# A helical minibinder for xanthine-guanine phosphoribosyltransferase

The starting design was an 89-residue minibinder that laid its third and fourth helices against xanthine-guanine phosphoribosyltransferase. Every structure and binding effect here was computed, not measured.

Target: MSEKYVVTWDMLQIHARKLASRLMPSEQWKGIIAVSRGGLVPGALLARELGIRHVDTVCISSYDHDNQRELKVLKRAEGDGEGFIVIDDLVDTGGTAVAIREMYPKAHFVTIFAKPAGRPLVDDYVIDIPQNTWIEQPWDMGVVFVPPISGR

Starting design: MEELLQKIYDKVEATKDMTAEDHSELMSMVQEVFDRGGITEKQAYKLANRVAIKMQEVQAKNPNDPKVMAHLEGLRLIQRKILEGVFLN

Structure prediction before any mutation:
């Protein structure tokens, strides 16, 4: 049940191309808003496939405060999302997705991966992942998992 | 079709290196999958994940060893064949 799902760079590229094919024609879109950080690489791949140069970000951080998990918006693209694709890598339990829907109610919100709990919160996705599966993204991999230099 | 998919899965898991014969056999088995009419996206994910996990295991060895590099490249090409055949064609 708790198998891991290892994502290679080739897998990510192929999935991003599949998602892009469903977003054609690209002329309907004003731009892409990538959810930092997980959406940055998929967002760049999507932008390349669709020929979209207007790529913006929304930066959401979570932290513990008085025994409660809180979300903080560090930076966001302006507007309600109309004409924009919002992209993240994964929708899991949906906390970030709820925040995205509140900020960008008119956006087309997509991910590469979706777990069952998060599926209702996105407009499209490529890969169904079981809820208890650990996903290892290609940017976290070398010979073995390499922690970030900062340790964070 | 399930029997063929399981054979591919098991062969990927069991590889200790990637000789030209091993690569040719795996590529032929994957081609047979498509010759039989192909597989679902869910089946492709399972097989691609098996390959990716194997690549992670192989990558943990000495990455400067030419045999390790050849093993990884062989696995990569098999995974691309599976995924491109299902998701892009």
């Amino acid at each position: 049940m708790s198998e891991k799902y290892v994502v290679t760079w080739d897998m990510l590229q192929i999935h991003a191309r599949k998602l892009a094919s469903r977003l054609m024609p690209s002329e309907q879109w004003k731009g892409i808003i990538a959810v930092s950080r997980g959406g940055l690489v998929p967002g760049a791949l999507l932008a390349r496939e669709l020929g979209i140069r207007h790529v913006d970000t929304v930066c959401i951080s979570s932290y513990d405060h008085d025994n409660q998990r809180e979300l903080k918006v560090l930076k966001r693209a302006e507007g309600d999302g109309e004409g924009f694709i919002v992209i993240d890598d994964l929708v899991d339990t949906g906390g970030t997705a709820v925040a995205i829907r509140e900020m960008y109610p008119k956006a087309h919100f997509v991910t590469i991966f979706a777990k069952p709990a998060g599926r209702p919160l996105v407009d499209d996705y490529v890969i169904d992942i079981p809820q208890n599966t650990w996903i290892e993204q290609p940017w976290d991999m070398g010979v073995v998992f390499v922690p970030p230099i900062s340790g964070r | 079709m399930e029997e063929l998919l399981q054979k591919i899965y098991d062969k990927v898991e069991a590889t200790k290196d990637m000789t030209a014969e091993d690569h040719s056999e795996l590529m032929s088995m994957v081609q047979e999958v498509f010759d039989r009419g192909g597989i679902t996206e869910k089946q492709a994910y399972k097989l691609a994940n098996r390959v990716a996990i194997k690549m992670q295991e192989v990558q943990a060895k000495n990455p400067n060893d030419p045999k390790v590099m050849a093993h990884l490249e062989g696995l990569r090409l098999i995974q691309r064949k599976i995924l491109e055949g299902v998701f892009l064609n």

Binder helix 3 followed the target strand holding K4, Y5 and V6, while helix 4 covered the target helix running through D10, M11 and I14. Each candidate was made from the best design so far, the template, and compared with it.

## Along helix 3

The first candidate combined N49S and E84R. N49 had hydrogen-bonded to the backbone of target K4 and V6, and E84 had rested on target I14. With these mutations, the predicted association deteriorated, and no reliable pose emerged. Serine may be too short to reach that backbone, though either change could be responsible.

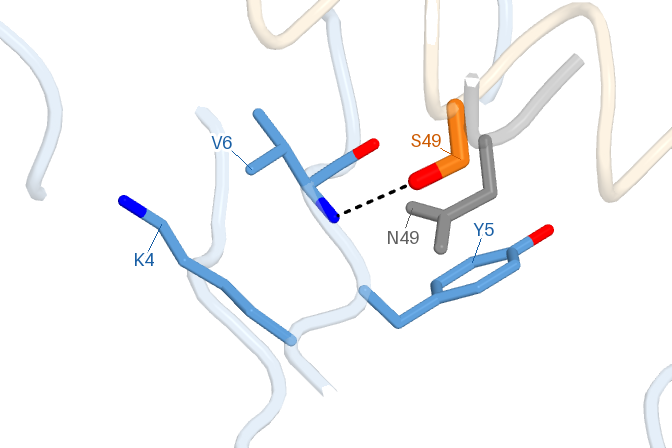
N49S beside target K4, Y5 and V6, with the old side chain gray, the new one orange and target residues blue. Only one of the repeated predictions is pictured each time, with dashes for its possible hydrogen bonds; the description keeps to bonds found in a majority of the models.

M55H replaced a methionine lying against target T8, and Q59N shortened a residue with no steady partner. For this variant, the interface was predicted to bind worse, with the binder's placement uncertain. A rigid, polar histidine may substitute poorly for flexible methionine.

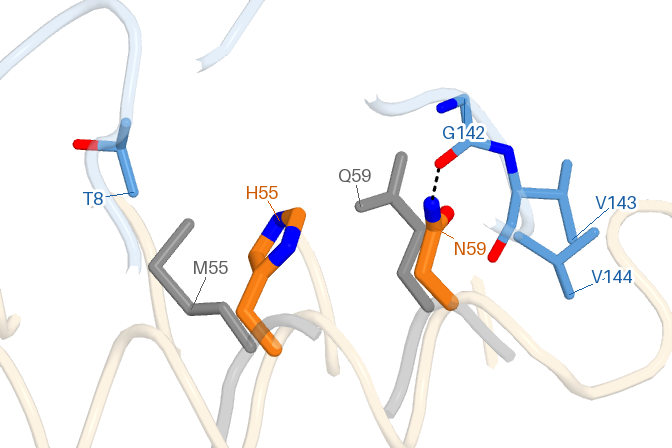
M55H and Q59N with target T8, G142, V143 and V144.

Next came E41M, at a position without lasting contacts, and A52I, where alanine sat against target V6. The computed verdict was an impaired binder with no dependable pose. Branched isoleucine may need more room than the strand allows.

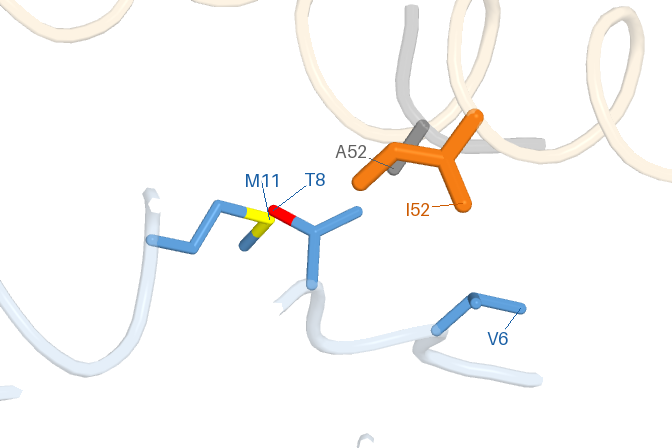
A52I with target V6, T8 and M11.

A52I was then paired with M55F, enlarging the side chains that met target V6 and T8. Think of this pair as a predicted downgrade to binding. The docking was unresolved, but the added bulk could have held helix 3 off the target.

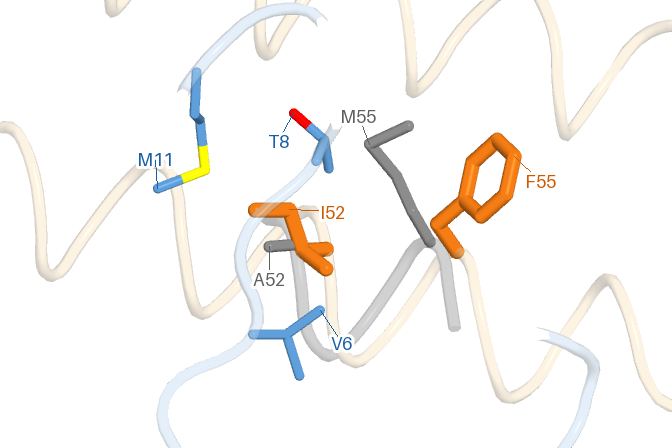
A52I and M55F with target V6, T8 and M11.

E41M returned alongside A52F, which put a ring where alanine had touched target V6. With these, the modelled association weakened and the pose was again doubtful. Crowding at position 52 seemed plausible, although that residue was never mutated alone. The starting design remained the template.

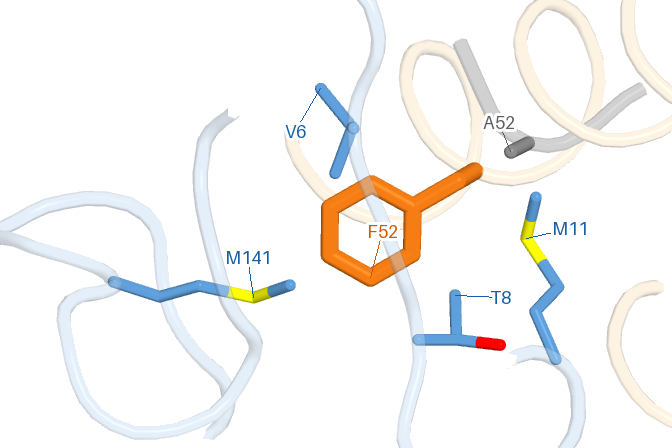
A52F with target V6, T8, M11 and M141.

## Around the target's helix

A60K and Q79M changed an alanine touching target V143 and a glutamine that hydrogen-bonded to target T8 while leaning on M11. This variant was expected to bind worse and could not be placed reliably. Methionine lacks glutamine's hydrogen-bonding amide, and lysine may suit a valine neighbor poorly.

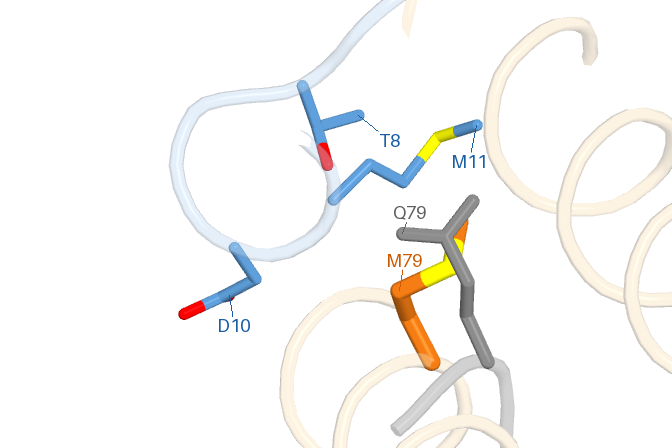
Q79M with target T8, D10 and M11.

A52G removed the methyl group facing target V6, and F87Y added a hydroxyl to the ring on target H15 and I127. The predicted verdict was an impaired binder, with no clear docking. Glycine can loosen a helix, and the hydroxyl may have been awkward to bury.

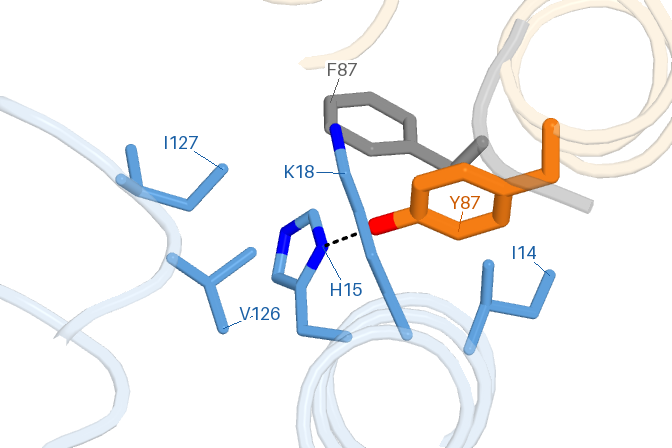
F87Y with target I14, H15, K18, V126 and I127.

R80T and L83W replaced an arginine salt-bridged to target D10 and a leucine nestled against target M11 and I14. Think of these as roughly neutral for predicted binding, so the template stayed. T80 met target I14, W83 spread across I14, H15 and I127, and binder L88 lost its contacts. The broader ring may have offset the missing salt bridge.

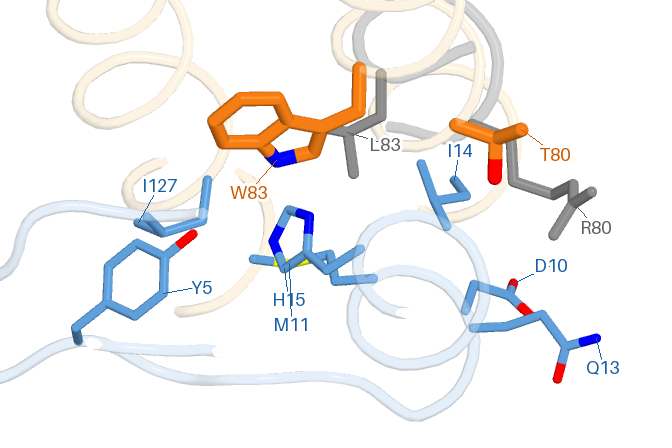
R80T and L83W with target D10, M11, I14, H15 and I127.

Y45M exchanged the ring lying on target H15 and I127, while A48W enlarged an alanine that only grazed target M11. With both, the computed association deteriorated. No trustworthy pose showed why, though tryptophan may have been too large for the gap.

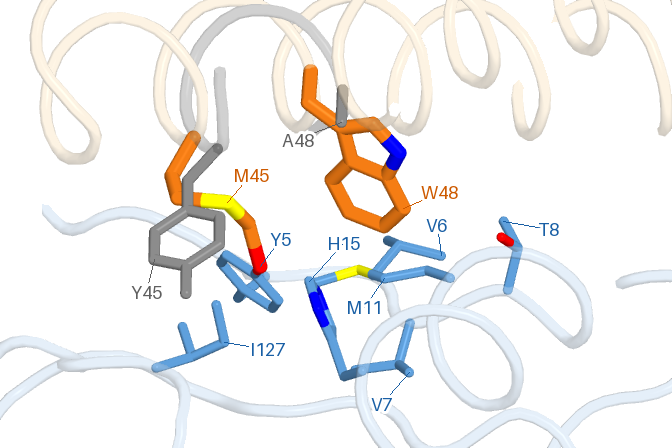
Y45M and A48W with target Y5, M11, H15 and I127.

## The helices behind the interface

K7R and V33A fell in binder helices 1 and 2, where neither original residue had steady contact with the target. For this variant, the interface was predicted to bind far better, and it became the template. Neither new residue engaged the target, but binder Y45 traded target H15 for I129, and binder F87 picked up target V126. Those small shifts do not readily explain so large a gain; an indirect effect on helix packing is possible.

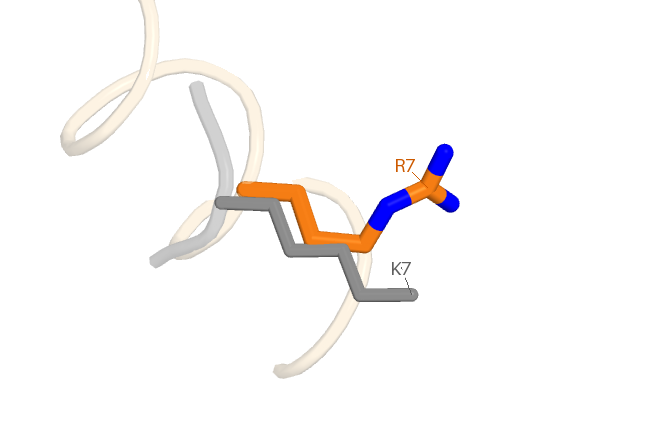
K7R on the binder, with no target residue near enough to draw.

## Across helices 3 and 4

On the template carrying R7 and A33, A52W changed the alanine against target V6, and L88E changed a loop leucine on target I14, R17 and K18. The computed verdict was a severely impaired binder without a convincing pose. Tryptophan may have crowded the strand, while glutamate could have sacrificed nonpolar packing despite the positive charges nearby.

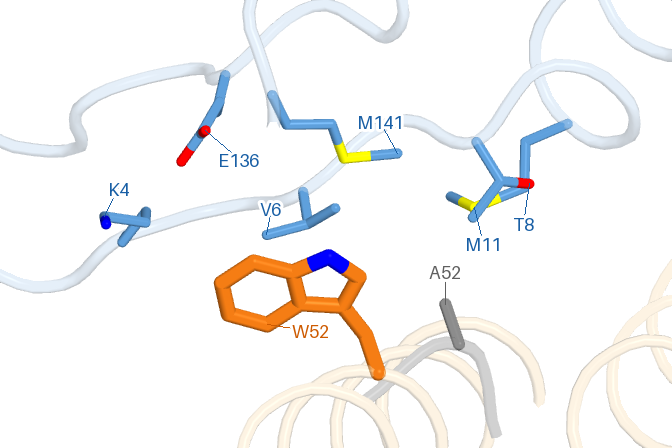
A52W with target V6, T8, M11 and M141.

Y45F removed the hydroxyl from a ring touching target Y5, I127 and I129. Its companion, R80Y, replaced an arginine that now paired with target D10, hydrogen-bonded to Q13 and lay on I14. Think of this candidate as a large downgrade to predicted binding. F45 kept the same neighbors, whereas Y80 touched target D10 and I14 without either polar bond, and binder E84 left I14. That suggests, without isolating it, a cost at position 80.

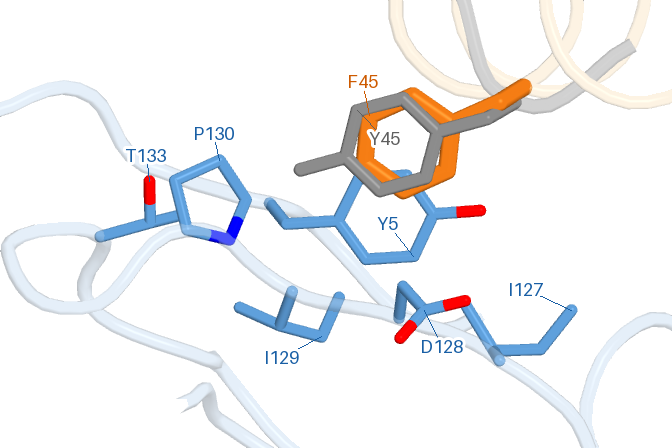
Y45F with target Y5, I127 and I129.

R80M changed the same arginine, and F87S removed the ring contacting target H15, K18, V126 and I127. With this pair, the modelled association declined. M80 retained packing but no polar bonds, and S87 merely brushed target I14. A new salt bridge from binder E41 to target K18 apparently could not compensate.

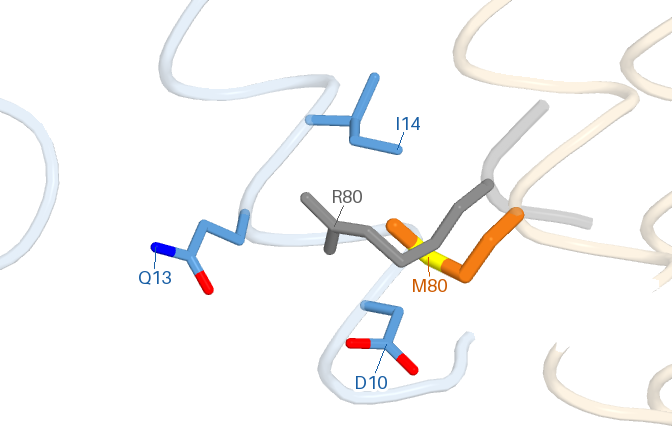
R80M with target D10, Q13 and I14.

## Toward the ends of helix 3

D22T altered a helix 2 residue with no regular target partner, and Y45T replaced the tyrosine on target Y5, I127 and I129. This variant was predicted to bind far better and became the template. T45 gave up both isoleucines but sat against target Y5 and formed a backbone hydrogen bond with it, while binder I53 regained target V6. The smaller residue may have let helix 3 settle onto the strand, although T22, still without steady contacts, could also have contributed.

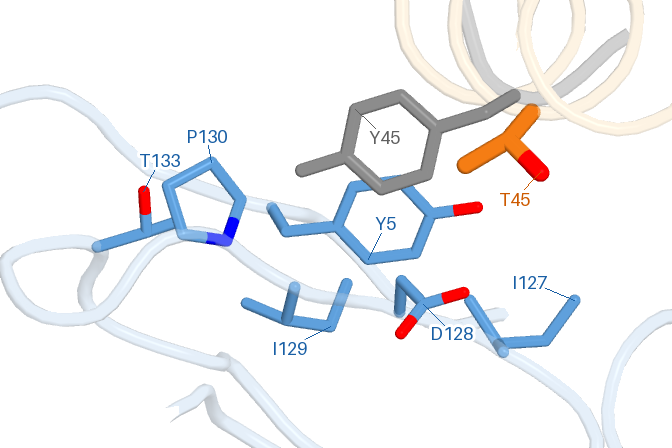
Y45T with target Y5, I127 and I129.

D17E lengthened a loop residue lacking stable target contacts, and Q59A trimmed a glutamine that skimmed target G142 and V143. The predicted verdict was an equivalent binder, and neither mutation was kept. E17 remained unengaged, A59 rested on target V143, and binder R80 lost its hydrogen bond to target Q13. The glutamine probably added little.

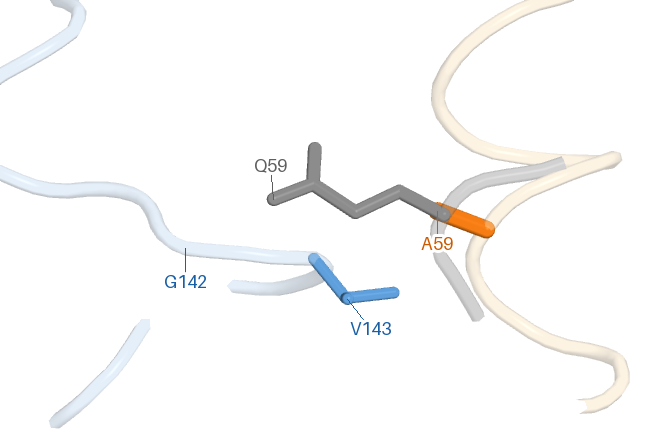
Q59A with target G142 and V143.

## The whole interface

The best design carried K7R, D22T, V33A and Y45T, and was predicted to bind far better than the start.

Final design: MEELLQRIYDKVEATKDMTAETHSELMSMVQEAFDRGGITEKQATKLANRVAIKMQEVQAKNPNDPKVMAHLEGLRLIQRKILEGVFLN

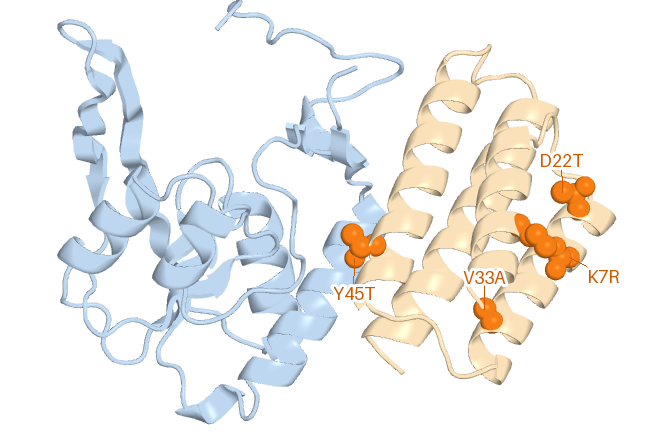
The final complex, with the target pale blue, the binder pale orange and the mutated side chains as orange spheres.

Along the target strand, the predictions favor compact side chains and hydrogen bonds: binder T45 on target Y5, binder A52 and I53 on target V6, the N49 amide on the strand's backbone, and Q56 reaching target K4 and E136.

Around the target helix, they favor nonpolar packing with polar partners alongside. Binder L83, F87 and L88 covered the patch around target M11, I14, H15 and I127, while binder R76 and R80 paired with target D10, and binder Q79 bonded to target T8.

The predictions argue against resizing A52, losing the amides at 49 and 79, making 87 or 88 more polar, or removing R80 without added packing. Because mutations always came in pairs, each warning is an inference. Both large predicted gains included changes away from the interface, so the supporting helices deserve attention too.